# Tuning a nanobody against an acyl-CoA thioesterase

Our target was an acyl-CoA thioesterase from Planctomycetota: MTTTFITRRRVEFCETDLAGIVHFANFYRYMEQAEHEWFRSLGLKIHGTLPDGTVFGWPRVAASCSFRSPARYDDEIEVRVTVLRLTPRSLTTSYDFLLDKTVLATGEMKTAYCLIPIGGHLRSTDIPNEYAERLGEGTVQ

Our starting nanobody was: QVQLVESGGGLVQAEGSLRLSCLVSGDISNYVYIGWYRQAPGKQREFVARINNDGDASYADSVRGRFTISKDNSKKTLYLQMGSLQPEDTAVYYCRLIGRGGYWGQGTQVTVSS

Predicted starting complex, target first:
């Protein structure tokens, strides 16, 4: 329930439709951008290569978003990220999108820590301790 | 406010077993993990094991298969069952709550003799 990270995003003209309202699909882009900013603030990489050539990443397992009120060109939206659940292999986060104090939308994403060994297949594995600890700590805003 | 009190440490011979307990008092809602850390003489504190609210556990590679973390919600107690103990497991073991308002216990000494 406690907000983990807060960022802000100004709606650009190209993100709106003919009615001047943010196209719903852009909220998923906003969630990804907020997640990346959050990881960067923790000093964590979303993607990379281990010394043995194995690639790691955080592919999405599920995503959803519910829309309450429109966002419009030039609105400055506050995005609040909250950790809902952290398992040995997966992370579930929620995203509250606010204009001033009004909730415009709420989203949820589930990602898993995965490896692709050289010559191998994508597989989930345990989240490294560094990631689990930093992702598990919260920030009050 | 939360307090964490470890117990169950002591002296044990190599290949022996111990069970550590961590009694949690206070409001423990809204945590992400609770777990065990240890600090050996002259080394930095390191992760040992953690468990989330649903009972999903994670372990450091050095203890996987030998240690088991568990909790008893009715007793507000976290456990660490340590088996096949080796001298390198000698350390002060700390209980830690991870999340908003993270908390540490005072620690309990585990000494494994050859």
């Amino acid at each position: 329930m406690t907000t983990t990270f807060i960022t802000r995003r100004r709606v650009e003209f190209c993100e709106t439709d003919l009615a001047g309202i943010v196209h719903f699909a852009n909220f998923y882009r906003y969630m990804e951008q907020a997640e990346h900013e959050w990881f960067r603030s923790l000093g964590l990489k979303i993607h990379g290569t281990l010394p043995d050539g194995t690639v790691f990443g955080w592919p999405r397992v599920a995503a959803s978003c519910s829309f309450r009120s429109p966002a419009r060109y030039d609105d400055e939206i506050e995005v609040r990220v909250t950790v809902l659940r952290l398992t040995p292999r997966s992370l579930t986060t929620s995203y509250d999108f606010l204009l001033d104090k009004t909730v415009l939308a709420t989203g949820e994403m589930k990602t898993a820590y995965c490896l692709i060994p050289i010559g191998g297949h994508l597989r989930s594995t345990d989240i490294p301790n560094e990631y689990a600890e930093r992702l598990g700590e919260g920030t009050v805003q | 406010q939360v307090q964490l009190v470890e117990s169950g440490g002591g002296l044990v011979q190599a290949e022996g077993s111990l069970r550590l307990s961590c009694l949690v008092s206070g409001d423990i809602s809204n945590y992400v993990y609770i777990g065990w850390y240890r600090q050996a003489p002259g080394k930095q504190r390191e992760f040992v094991a953690r468990i989330n609210n649903d009972g999903d556990a994670s372990y450091a590679d050095s203890v996987r298969g030998r240690f088991t973390i568990s909790k008893d919600n009715s007793k507000k107690t976290l456990y660490l069952q340590m088996g096949s103990l080796q001298p390198e497991d000698t350390a002060v073991y700390y209980c830690r709550l991870i999340g908003r308002g993270g908390y540490w216990g005072q620690g309990t000494q585990v000494t494994v003799s050859s």

Let's look at the site, numbering each chain sequentially rather than by an antibody scheme. The target offered a strand running from Val83 to Thr87, the turn at Pro88, and a loop and helical stretch from Asp126 to Glu137. The nanobody met these with all three CDR loops and part of its framework, where its Tyr37 hydrogen-bonded to the target's Glu133.

Every structure here was computed, and every binding outcome was judged from those models rather than measured. We compared each mutant with the best design so far, the reference. Throughout, the substituted residues belong to the binder and their contact partners to the target.

## Leu32 and His50

We began with leucine in place of Val32, which rested against Leu86 and Gly136, and histidine in place of Arg50, which hydrogen-bonded to Asn129. Predicted affinity stood far below that of the reference. No reliable pose emerged. Histidine may have been too short to reach Asn129, though leucine could share the blame.

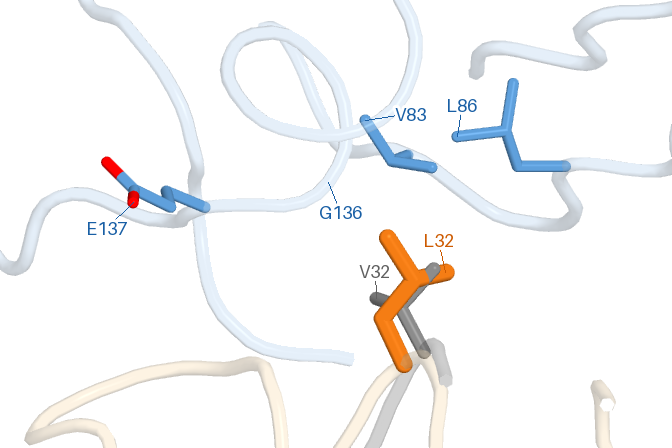
Leucine in place of Val32, overlaid on the reference pose near Leu86 and Gly136, with the old side chain gray, the new one orange and target residues blue. In every panel, a dashed line is a polar contact in that particular model; only those that persist from model to model count as bonds in the text.

## Phe50, Leu98 and Asp99

Next came phenylalanine in place of Arg50, leucine in place of Ile98 and aspartate in place of Gly99. In CDR3, Ile98 lay against Gly136, which Gly99 only grazed. This mutant was predicted to be a much weaker binder, and could not be placed with confidence. Phenylalanine cannot supply arginine's hydrogen bond, and aspartate may have sat poorly near an acidic helix.

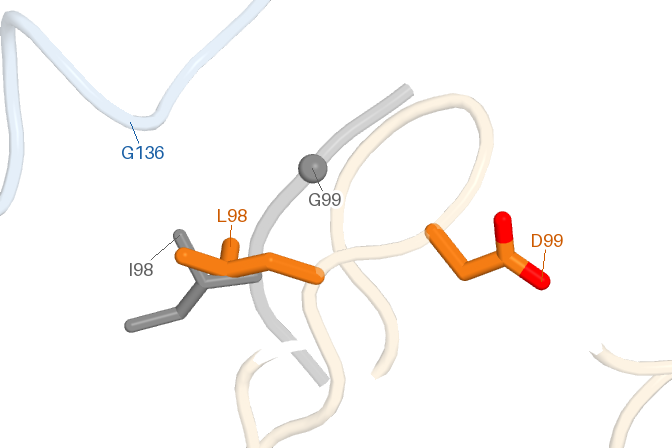
Leu98 and Asp99, overlaid on the reference pose near the target's Gly136.

## Glu98 and Lys100

Here we had glutamate in place of Ile98, Gly136's neighbour, and lysine in place of Arg100, which touched Thr2. All told, the mutant was expected to bind far more weakly. Its pose was uncertain, but repulsion between the new glutamate and the target's Glu133 and Glu137 is a plausible cause.

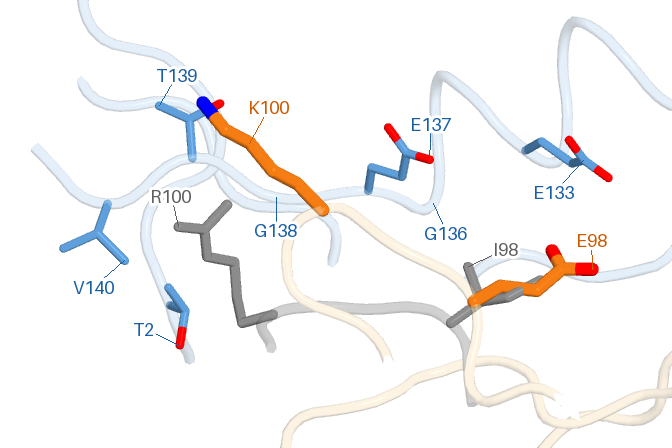
Glu98 and Lys100, overlaid on the reference pose near the target's Thr2, Glu133 and Glu137.

## Ser56 and Leu99

Now take serine in place of Asp56, which paired with Arg85 and leaned on Pro88, together with leucine in place of Gly99, at the edge of Gly136. Relative to the reference, these made a much poorer predicted binder, with no dependable pose. Serine gave up a charge, and leucine may have crowded a spot suited to glycine.

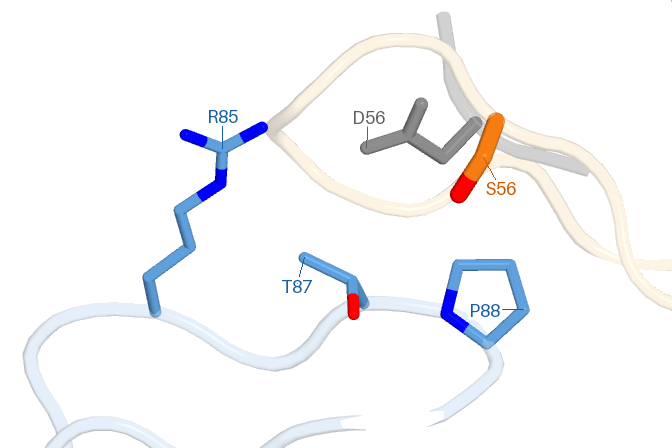
Ser56, overlaid on the reference pose near the target's Arg85 and Pro88.

## Phe33, Thr98 and Asn101

This mutant had phenylalanine in place of Tyr33, threonine in place of Ile98 and asparagine in place of Gly101. The old residues touched Leu86, Gly136 and nothing consistently, in that order. It seemed from the models that affinity was higher, and this became the reference.

Phe33 now reached Thr87 and Ala132 as well as Leu86. Thr98 stayed against Gly136 and hydrogen-bonded to Glu133, while Asn101 found no steady partner. Elsewhere, the binder's Tyr37 gained a hydrogen bond to Asn129, its Ser58 met Pro88, and its Arg100 left Thr2. Probably a plain ring suited the largely nonpolar patch and a hydroxyl suited the glutamate, but we could not divide the credit.

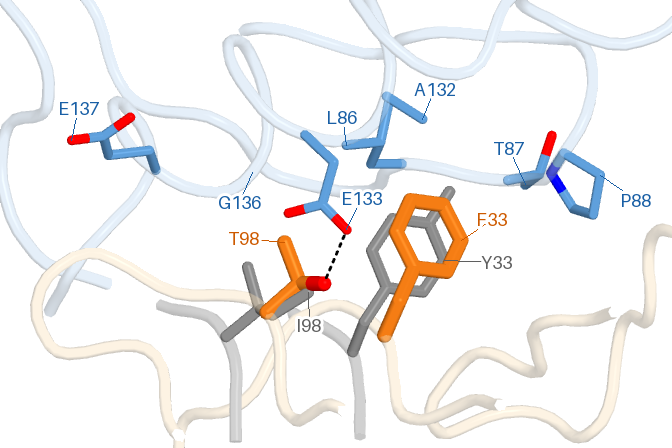
Phe33 and Thr98 with the target's Leu86, Thr87, Ala132 and Glu133.

## Gln30 and Tyr32

In CDR1 we tried glutamine in place of Asn30, which brushed Gln141, and tyrosine in place of Val32, beside Leu86 and Gly136. Compared with the reference, the pair was predicted to enhance affinity, and we carried both forward.

Tyr32 spread across Val83, Leu86 and Gly136 through Gly138. Its backbone hydrogen-bonded to that of Gly136, and Gln30's to that of Gly138. The binder's Thr98 lost touch with Gly136, and its Arg100 with Val140. The larger ring likely filled space between strand and helix that valine had left open.

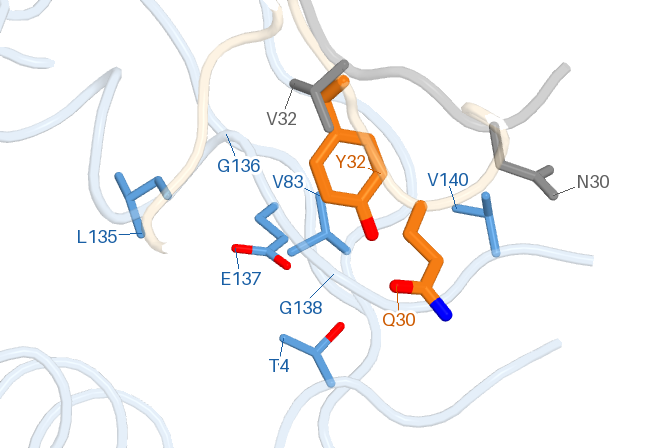
Gln30 and Tyr32 with the target's Val83, Gly136, Glu137 and Gly138.

## Ile58 and Val96

Then came isoleucine in place of Ser58, which touched Pro88 and hydrogen-bonded to Asp126, and valine in place of Arg96, now salt-bridged to Glu133. Modelled affinity fell far below the reference's. No convincing complex appeared, perhaps because hydrocarbon side chains left both target carboxylates short of partners.

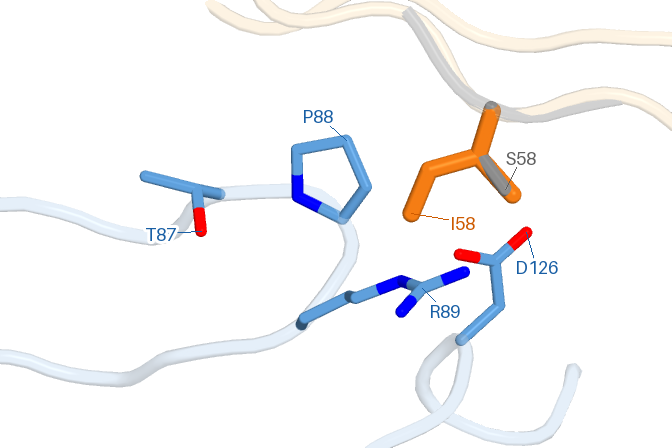
Ile58, overlaid on the reference pose near the target's Pro88 and Asp126.

## Ala29, Tyr56 and Asn100

We put alanine in place of Ser29, which had no regular partner, tyrosine in place of Asp56, beside Arg85 and Pro88, and asparagine in place of Arg100. That arginine now lay against Leu42 and Arg134, its backbone bonding to Glu133 and Glu137. The result was a far weaker predicted binder, with an unresolved pose. Lost reach at 100 or added bulk at 56 could explain it.

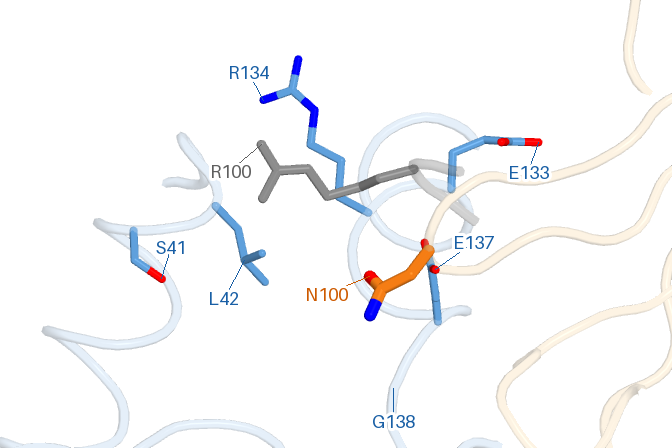
Asn100, overlaid on the reference pose near the target's Leu42, Glu133, Arg134 and Glu137.

## Asp31, Gln32 and His59

Consider aspartate in place of Tyr31, which leaned on Glu137, glutamine in place of Tyr32, which spanned Val83 to the helix, and histidine in place of Tyr59, which skimmed Asp126. Overall, this mutant was computed to bind more weakly.

Asp31 made no lasting contact, and His59 still only skimmed Asp126. Gln32 kept Leu86 and Gly136 and bonded to Leu86's backbone, but lost Val83, Glu137 and Gly138. The binder's Thr98 regained Gly136. Apparently these gains did not repay the loss of aromatic packing in CDR1.

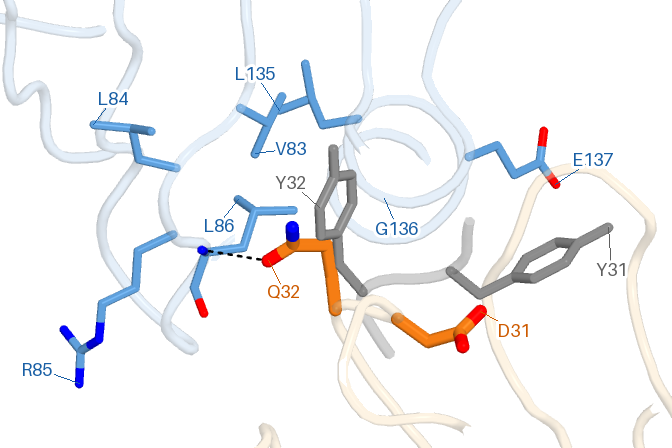
Asp31 and Gln32 with the target's Val83, Leu86, Gly136 and Glu137.

## Phe29 and Thr101

Next we had phenylalanine in place of Ser29, still without a partner, and threonine in place of Asn101, which by now touched Glu137 and bonded to it through the backbone. Against the reference, this was a much poorer binder in the prediction. Branched threonine might have disturbed CDR3, but without a trustworthy pose the contacts explained little.

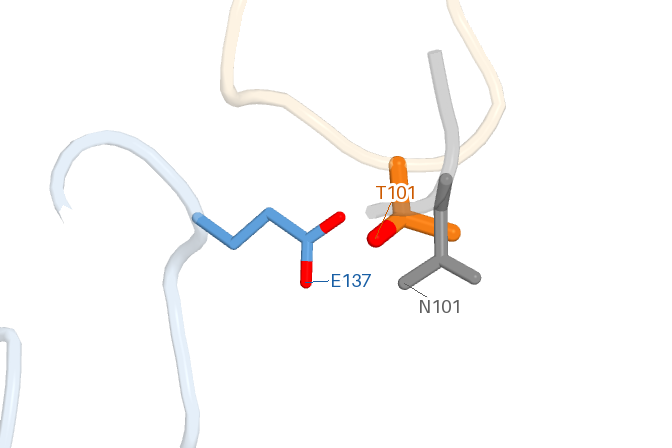
Threonine in place of Asn101, with the target's Glu137.

## His58 and Tyr96

We returned to the partners of Asp126 and Glu133, with histidine in place of Ser58 and tyrosine in place of Arg96. The models suggested far lower affinity and settled on no clear pose. Both rings can donate hydrogen bonds, so polarity alone seemed insufficient. Small size at 58 or positive charge at 96 may have mattered.

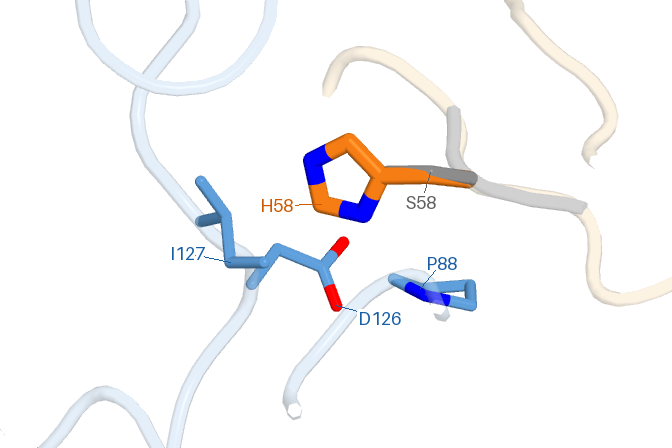
His58, overlaid on the reference pose near the target's Pro88 and Asp126.

## Ile50 and Val99

Here it was isoleucine in place of Arg50, which bonded to Asn129 and touched Ala132, and valine in place of Gly99, which lightly met Glu133, Gly136 and Glu137. The pair was predicted to reduce affinity sharply, and gave no credible pose. As before, losing a long donor or crowding the glycine's position was a likely cause.

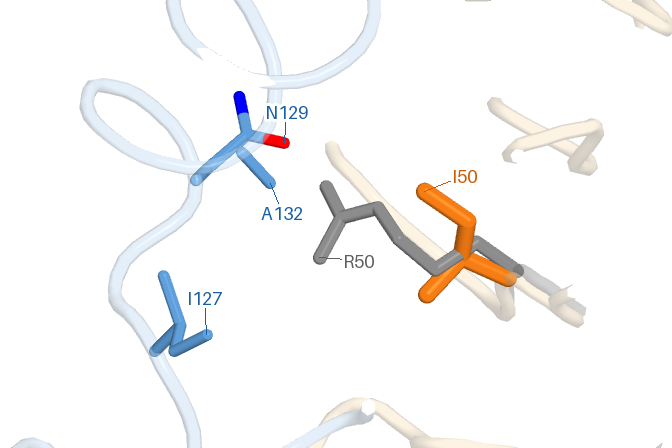
Ile50, overlaid on the reference pose near the target's Asn129 and Ala132.

## Asp30 and Asp100

We tried aspartate in place of both Gln30, backbone-bonded to Gly138, and Arg100, which lay along Glu133, Arg134 and Glu137. Expected affinity ended up far beneath the reference's. The pose was indeterminate, though added negative charge near the target's glutamates was probably unwelcome.

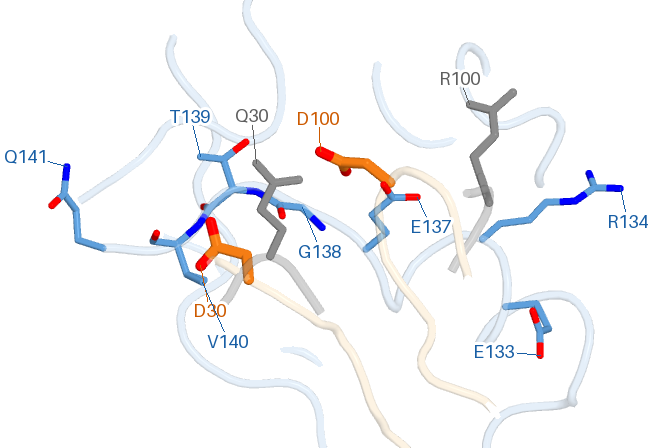
Asp30 and Asp100, overlaid on the reference pose near the target's Glu133, Glu137 and Gly138.

## Tyr29 and Tyr33

Now came tyrosine in place of both Ser29, which lacked a steady contact, and Phe33, which covered Leu86, Thr87 and Ala132. This mutant was modelled as a much weaker binder, with no secure pose. The restored hydroxyl at 33 may have suited its patch poorly. Yet every mutant altering Ser29 fared badly, which its contacts did not explain.

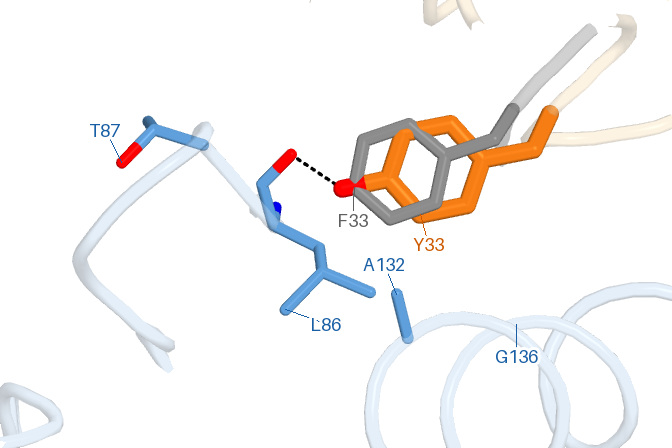
Tyrosine in place of Phe33, with the target's Leu86, Thr87 and Ala132.

## Leu34 and Asp52

Take leucine in place of Ile34, which had no steady target contact, and aspartate in place of Asn52, which hydrogen-bonded to Leu86's backbone. Taken together, they were predicted to make the nanobody bind more strongly, and this became the reference.

Leu34 still had no partner, while Asp52 traded the hydrogen bond for packing on Thr87 and Pro88. The binder's Ser58 settled against Asp126, and its Asp56 lost the salt bridge to Arg85, so that bridge was evidently dispensable. Negative charge may have suited this arginine-flanked turn, but the contacts did not clearly explain the gain.

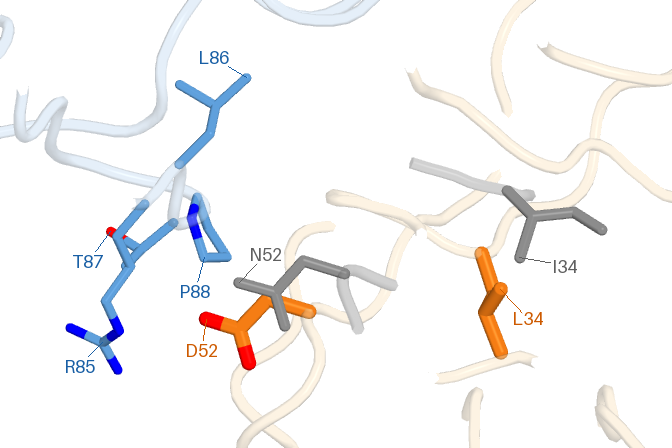
Leu34 and Asp52 with the target's Arg85, Leu86, Thr87 and Pro88.

## What this target wants

That last mutant was the best overall, predicted to bind far better than the start and modelled with a confident interface: QVQLVESGGGLVQAEGSLRLSCLVSGDISQYYFLGWYRQAPGKQREFVARIDNDGDASYADSVRGRFTISKDNSKKTLYLQMGSLQPEDTAVYYCRLTGRNGYWGQGTQVTVSS

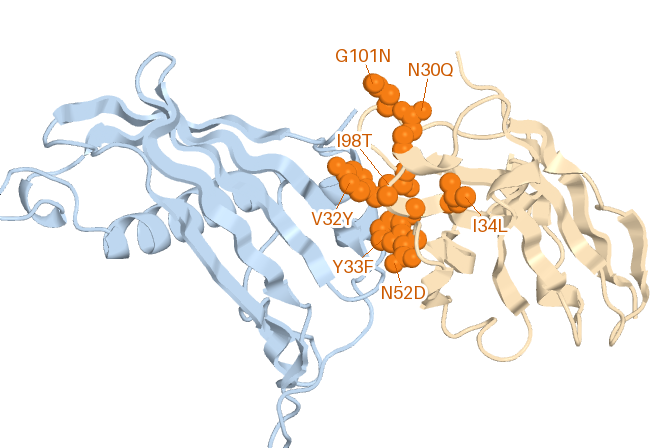
The final complex, with the target pale blue, the binder pale orange and side chains that differ from the start as orange spheres.

It carried Gln30, Tyr32, Phe33, Leu34, Asp52, Thr98 and Asn101. Since substitutions always came in groups, the lessons for single positions remain inferences.

The predictions favored aromatic rings over the target's Leu86 patch: tyrosine at binder position 32, finally bonding to the backbones of Thr3 and Val83, and phenylalanine at 33. Along the target's Asn129, Glu133 and Glu137, they favored positive charges and hydrogen-bond donors, namely the binder's Arg50, Arg96, Tyr37 and Thr98. Near the target's Arg85 and Pro88, they favored short acidic side chains at 52, 54 and 56. The binder's small Ser58 and its Arg64 attended to the target's Asp126.

The predictions disfavored mutants that placed acids near the target's glutamates, replaced the binder's arginines at 50, 96 or 100, or put a side chain on its Gly99. They also favored leaving the binder's Ser29 alone, even though it made no steady contact.